Reading substitutions in a minibinder against a HicB family antitoxin

The target is a toxin-antitoxin system HicB family antitoxin from Bacillales.

Target sequence: MSAKKQFPLRLDPKIYEALELWSSDEFRSVNSHIEFVLREALKNAGRLPGRPNTNANRMTPSAPDENNSQE

Starting binder sequence: SNYYYELLIPLPISGESKELREAVKILAMITPRAAKMVGMSRKEWAANVRLNLRSARENGFLPSQKDVEETFEEVLAAA

Backbone model:
Amino acid sequence: MSAKKQFPLRLDPKIYEALELWSSDEFRSVNSHIEFVLREALKNAGRLPGRPNTNANRMTPSAPDENNSQE
Amino acid sequence: SNYYYELLIPLPISGESKELREAVKILAMITPRAAKMVGMSRKEWAANVRLNLRSARENGFLPSQKDVEETFEEVLAAA
Repeated sequence: MSAKKQFPLRLDPKIYEALELWSSDEFRSVNSHIEFVLREALKNAGRLPGRPNTNANRMTPSAPDENNSQE
Repeated sequence: SNYYYELLIPLPISGESKELREAVKILAMITPRAAKMVGMSRKEWAANVRLNLRSARENGFLPSQKDVEETFEEVLAAA
């Protein structure tokens, strides 16, 4: 709970406004939406607790770390 | 504008390992994605990526300037 680190994310005003629009479409606050996007990306990369037995991962052959951004 | 908003984003991991660094990379990638939604120039969103990698370095999330530079190149290549 209090042991988790917080990252000071710096956002140009135009980018902040884009994130407000995006989060509003998803019925979230900006902070909650960023947390959601972060969690989903970490989950998809296999970096979040509870990962290996999800439906997304149970039968798919895993390539080493190529699934996320590049490679 | 000459200013930025700052949001404190709780990381869903508590380690100081490669997972922490991956979280930083993902957070830096959020700004190019948002910038595309509003047609922002590459120069403008790349500047915001640099701001966040600097924040990461200053706050101990990236251990060296080399990591900052490598992460910046990765974000630019992926965007």

Nothing here is measured in an experiment: the structures and the effects on binding are all computational predictions.

Take R33L, in the binder's first helix, where Arg33 rests against the target's Trp22. Is its effect on affinity enhancing, neutral or detrimental? Neutral, by prediction. Leu33 only grazes the tryptophan, which suggests that the arginine's contact contributes little. The starting design remains the baseline.

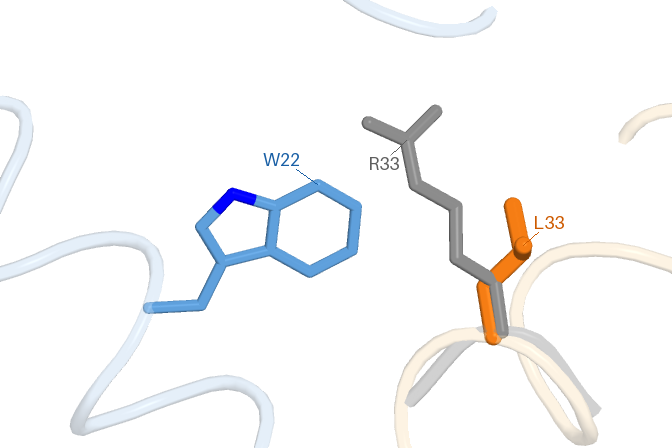
R33L beside target Trp22, with the old side chain in gray, the new one in orange and target residues in blue. The close-ups each come from a single predicted structure, whose polar contacts are dashed; only those that persist from model to model count as bonds in the text.

Could S1Y and R33F together give the binder a tighter hold? Ser1, at the tip of the binder chain, has no lasting contact with the target, while Arg33 meets target Trp22. No, the predicted hold is looser. Tyr1 stays clear of the target and Phe33 still lies against Trp22, so the contacts do not explain the loss. Neither substitution is kept.

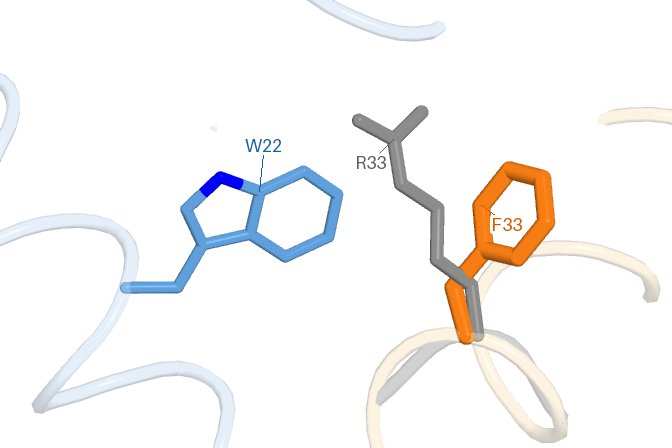
R33F beside target Trp22.

Is the pair Y4V and I30M neutral for binding? Binder Tyr4, in the opening loop, touches target Arg10, and Ile30 in the first helix sits against target Leu19, Ile34 and Val37. No, it is predicted to be strongly detrimental, and is dropped. Val4 still reaches Arg10, but Met30 loses Leu19. A flexible methionine may fill this hydrophobic patch less well than branched isoleucine, though removing the tyrosine ring could also be costly.

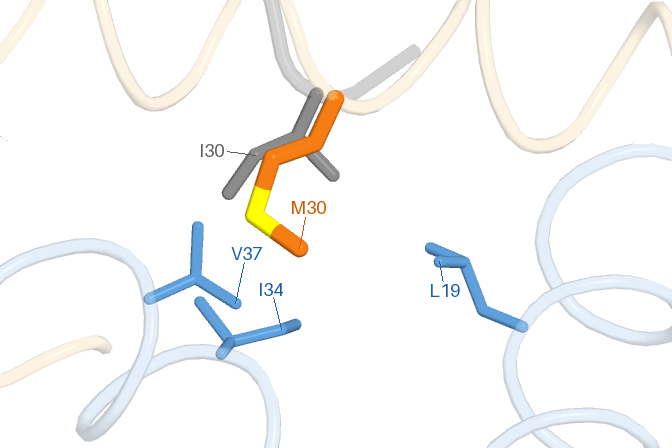
I30M with target Leu19, Ile34 and Val37.

How should we classify I13N with E58D? Ile13, in the loop after the binder's strand, brushes target Leu42 and Arg47, and Glu58 in the second helix holds no steady contact. The prediction is detrimental, so the baseline stands. Asn13 now skims target Ala3 and Lys4, and Asp58 remains out of contact. Binder Phe61 gains target Gln6, but binder Pro12 loses target Leu38 and Leu48, and binder Val24 loses target Phe7. The polar asparagine may unsettle the loop, although the two substitutions cannot be separated.

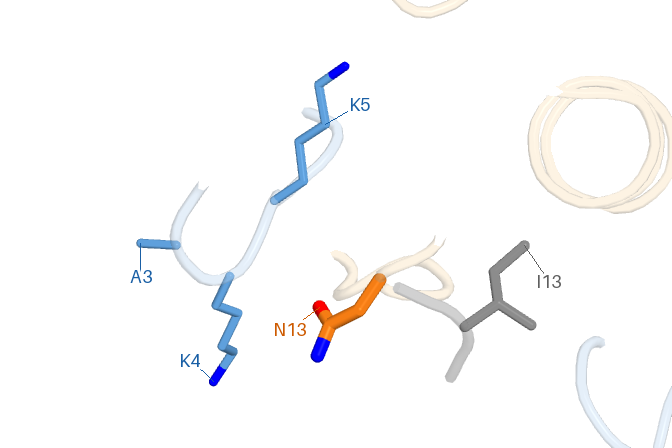
I13N near target Ala3, Lys4 and Lys5, with the old binder laid onto the new pose.

Binder Glu44, in the second helix, forms a salt bridge with target Lys14. Could E44D tighten the hold? No, the computed hold stays similar, and Glu44 is retained. Aspartate is one carbon shorter and loses steady contact with the target. The bridge therefore seems dispensable, as ion pairs often are when water competes for both charges.

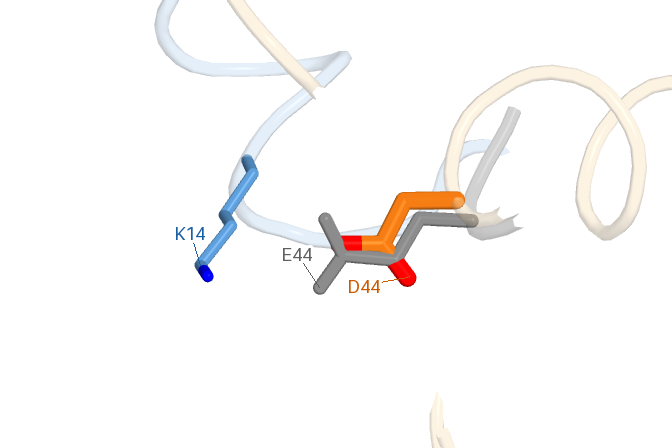
E44D with target Lys14.

Are K18E and E22L, both in the binder's first helix, neutral as a pair? Lys18 has no regular partner on the target, while Glu22 lies against target Leu42 and Arg47. No, they are predicted to be beneficial, and this variant becomes the baseline. Glu18 makes a salt bridge with Arg47, and Leu22 keeps both neighbours of the old glutamate. Elsewhere, binder Tyr4 gains target Asp12 and binder Pro10 gains target Lys4, while binder Glu19 lets go of Arg47. A plausible reading is a better division of labour, with an acid for the arginine's charge and a hydrocarbon for the leucine, but neither substitution is tested alone.

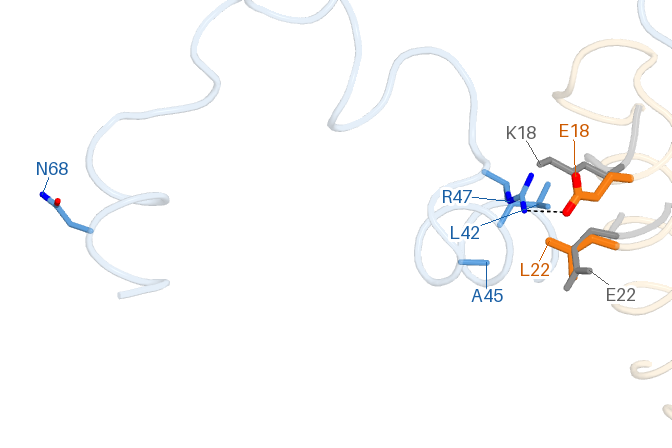
E22L and K18E with target Leu42, Ala45, Arg47 and Asn68.

Ser55, in the binder's second helix, only lightly touches target Pro8 and Arg10. Would S55D enhance affinity, harm it or leave it alone? The predicted effect is neutral, and serine stays. Asp55 forms a salt bridge with Arg10, while binder Pro10 loses target Lys4. Binder Glu6 already pairs with Arg10 in the starting design, so a second acid may have little to add.

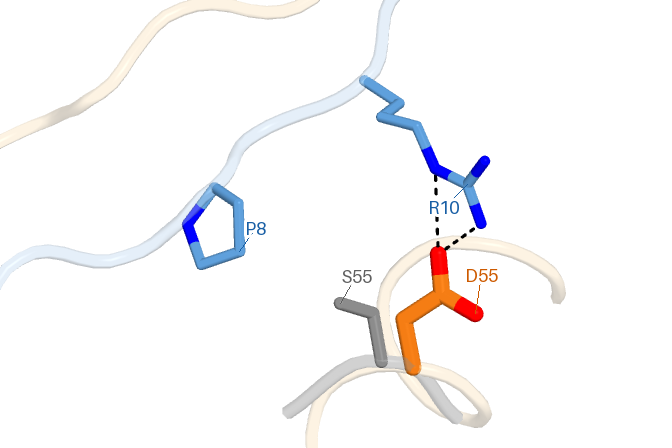
S55D with target Pro8 and Arg10.

Could L51I with F61Y grip the target more tightly? Leu51 in the second helix touches target Arg10, and Phe61 in the following loop covers target Lys5, Gln6 and Phe7. No, the modelled grip is about the same, and the baseline is unchanged. Both new residues keep those contacts, and Tyr61 adds a hydrogen bond to the backbone of Gln6. Binder Leu11 and Leu20 also settle against Lys5, and binder Asn52 against Phe7, while binder Pro10 loses target Lys4. The new hydrogen bond may simply replace one made with water.

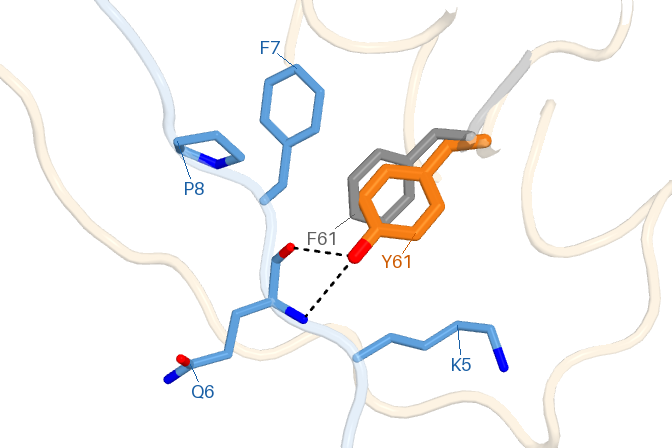
F61Y with target Lys5, Gln6, Phe7 and Pro8.

Is A23I a neutral change? Ala23, in the binder's first helix, just reaches target Leu38 and Leu42. No, it is computed to be detrimental, so alanine stays. Ile23 does press against both leucines, but three other contacts disappear: binder Ile9 with target Leu9, binder Pro10 with target Lys4, and binder Pro12 with target Arg39. The larger side chain probably acts as a wedge, pushing the binder's strand and loop away from their partners.

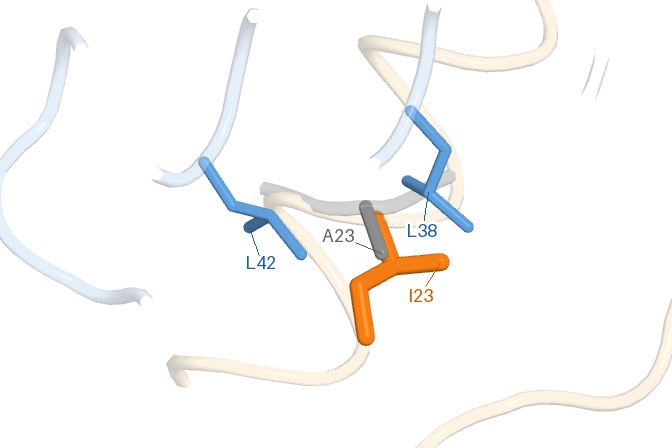
A23I with target Leu38 and Leu42.

Return to binder Phe61, which lies over target Lys5, Gln6 and Phe7. Is F61P enhancing, neutral or detrimental? It is severely detrimental in the prediction, and is discarded. No reliable bound arrangement emerges, so there are no new contacts to read. Tyrosine is tolerated here and preserves the aromatic ring, whereas proline removes that ring and restricts the backbone. Either difference could account for the result.

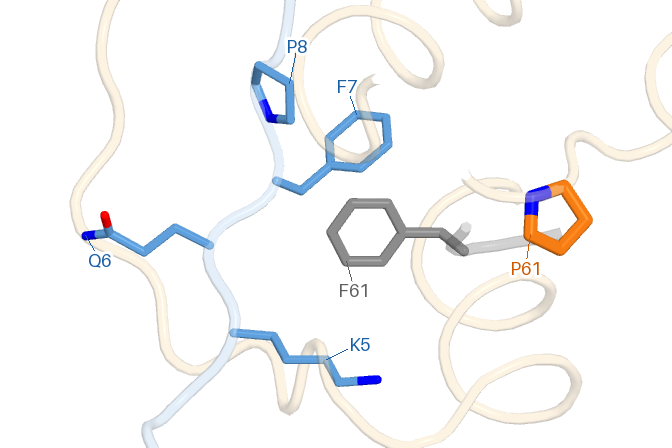
F61P with target Lys5, Gln6, Phe7 and Pro8, the variant laid onto the earlier design's pose.

Might P12K with L27A give a firmer hold? Binder Pro12, just past the strand, nestles among target Leu38, Arg39, Leu42 and Leu48, and Leu27 in the first helix meets target Phe7 and Leu38. No, the expected hold is much looser, and the baseline stays. The variant cannot be placed on the target with confidence. Lysine would bring a positive charge among leucines and beside an arginine, and alanine would likely leave a cavity. Either could be enough.

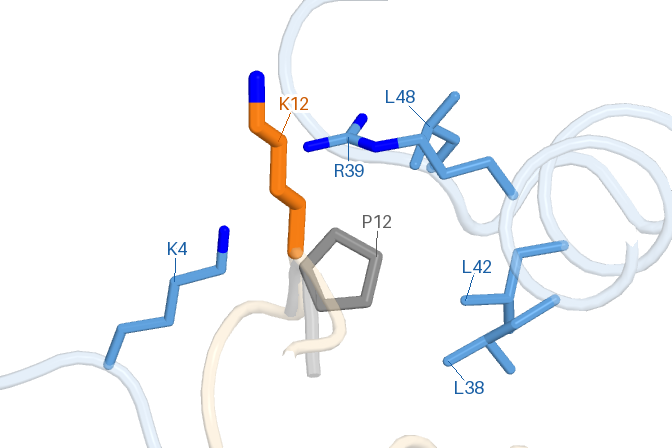
P12K with target Lys4, Leu38, Arg39, Leu42 and Leu48, the variant laid onto the earlier design's pose.

Does the combination of L11S and A34P leave binding as it is? Binder Leu11, at the end of the strand, makes a backbone hydrogen bond with target Lys5 and leans on target Phe7. Ala34 in the first helix touches target Leu19. No, the predicted harm is large, and the pair is set aside. The position of the binder on the target is uncertain. Serine gives up hydrophobic surface, and proline lacks the amide hydrogen that a helix needs, so both are reasonable suspects.

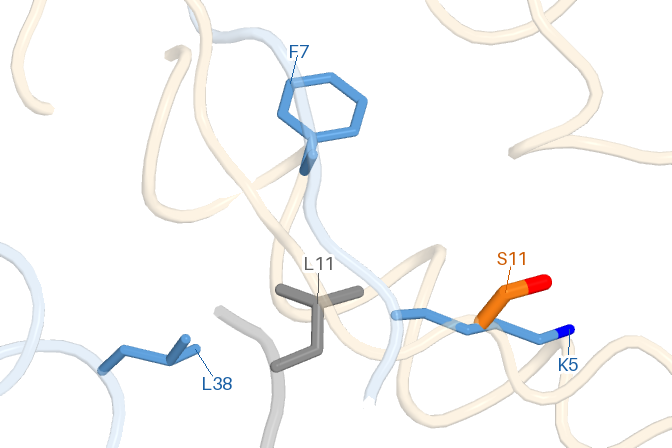
L11S with target Lys5, Phe7 and Leu38, the variant laid onto the earlier design's pose.

Thr31, in the binder's first helix, touches target Ile15. How would you classify T31I? Enhancing, by prediction, and it joins K18E and E22L in the new baseline. Ile31 keeps Ile15 and also reaches target Leu11. Nearby, binder Asn48 shifts its packing from Ile15 to target Asp12, and binder Leu51 leaves target Arg10. Isoleucine retains threonine's branching but replaces the hydroxyl with an ethyl group, which likely suits these two nonpolar neighbours better.

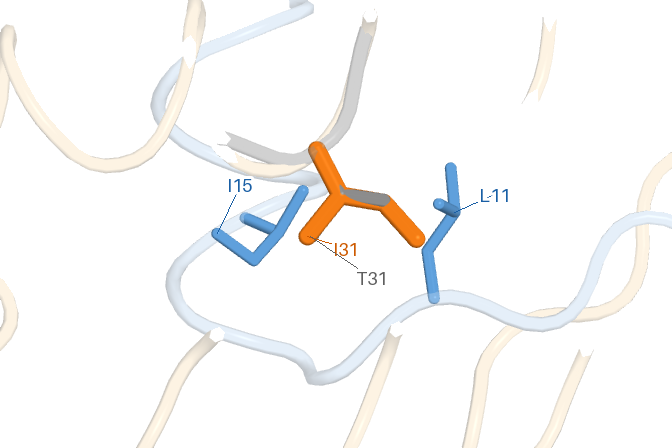
T31I with target Leu11 and Ile15.

With Ile31 in place, binder Ser55 makes only glancing contact with target Arg10. Could S55D tighten the hold in this setting? No, the predicted hold stays similar, and serine is kept. Asp55 again forms the salt bridge, and binder Leu51 regains contact with Arg10. Seen on two baselines, this suggests that the ion pair roughly repays the cost of pulling its charges out of water, and no more.

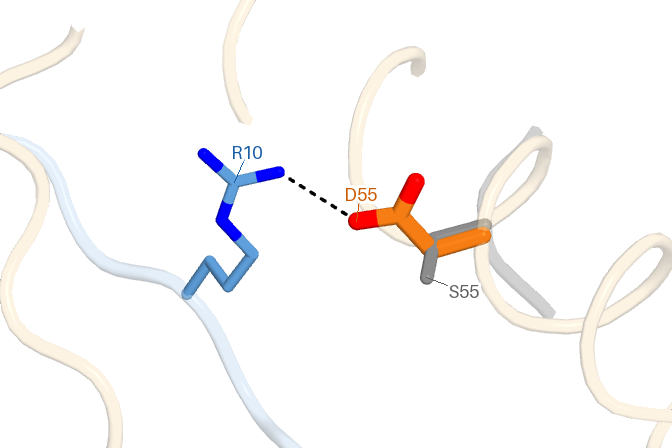
S55D with target Arg10.

Is L8R with Q65E neutral for binding? Leu8 on the binder's strand rests on target Pro8, while Gln65 in the third helix has no stable target contact. Yes, it is predicted to be neutral, and the baseline holds. Arg8 gives up the packing on Pro8, and its backbone makes a hydrogen bond with target Asn31. Glu65 stays away from the target, and binder Pro10 picks up target Gln6. The leucine's contact may be minor, or the gains may offset its loss.

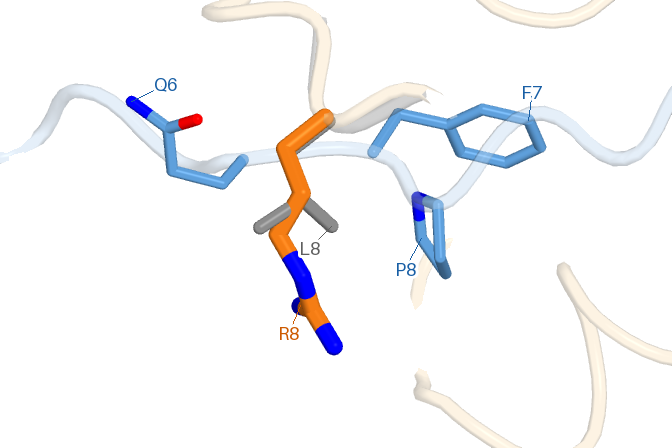
L8R with target Gln6, Phe7 and Pro8.

Binder Val38, in the first helix, touches target Ala18. Is V38I enhancing, neutral or detrimental? The computed effect is neutral, so valine remains. Ile38 keeps Ala18 and extends to target Lys14, and binder Asn48 regains target Ile15. The extra carbon seems to fit, but it may bury too little hydrophobic surface to matter.

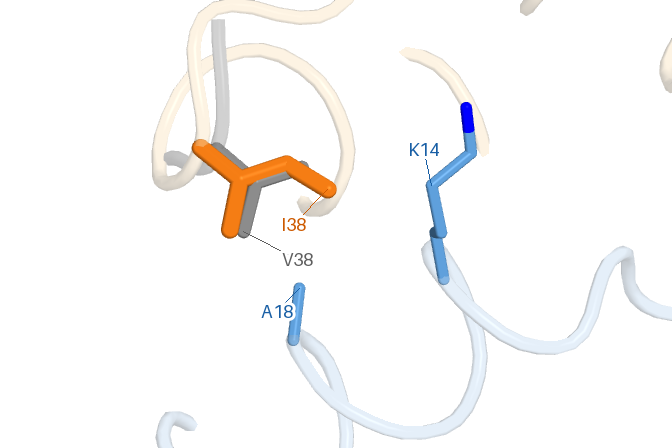
V38I with target Lys14 and Ala18.

The best design overall carries K18E, E22L and T31I. It is predicted to bind far better than the starting design, and its interface is modelled with confidence.

Final binder sequence: SNYYYELLIPLPISGESEELRLAVKILAMIIPRAAKMVGMSRKEWAANVRLNLRSARENGFLPSQKDVEETFEEVLAAA

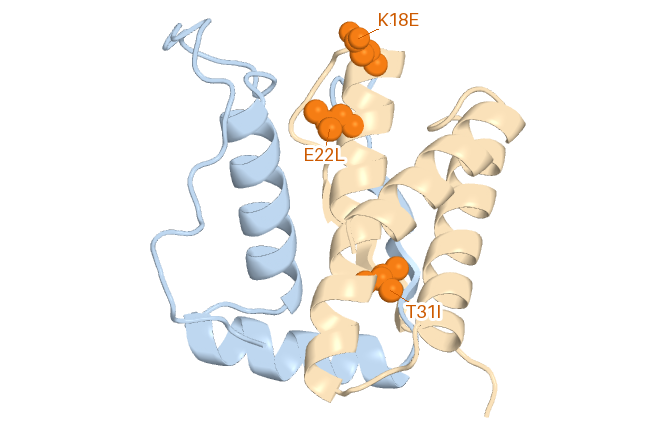
The whole final complex, with the target in pale blue, the binder in pale orange and the side chains that differ from the start as orange spheres.

So what does this target want from a binder? The predictions favor a strand paired with the target's own, in which binder Tyr5, Leu7, Ile9 and Leu11 make backbone hydrogen bonds with target Leu11, Leu9, Phe7 and Lys5, respectively. Binder Asn48 and Asn52 add hydrogen bonds to the backbone of the same stretch.

Around that strand, they favor closely fitted hydrophobic side chains. On the binder, that means isoleucine at position 31 for target Leu11 and Ile15, an aromatic ring at 61 over target Lys5 to Phe7, and small alanine at 23. Binder Leu11, Pro12, Leu27, Ile30 and Ala34 also look worth preserving, though each is changed only as part of a pair. Near target Leu42 and Arg47, the favored combination is leucine at binder position 22 with glutamate at 18, and in the final model binder Glu19 pairs with Arg47 as well.

The predictions argue against added bulk at binder position 23 and proline at 61 and, less directly, against proline within the first helix or polar residues at 11 to 13. They are indifferent to an extra salt bridge with target Arg10 and to losing the one with target Lys14. A new contact is favored only in some places, and it may do harm when it displaces the packing around it.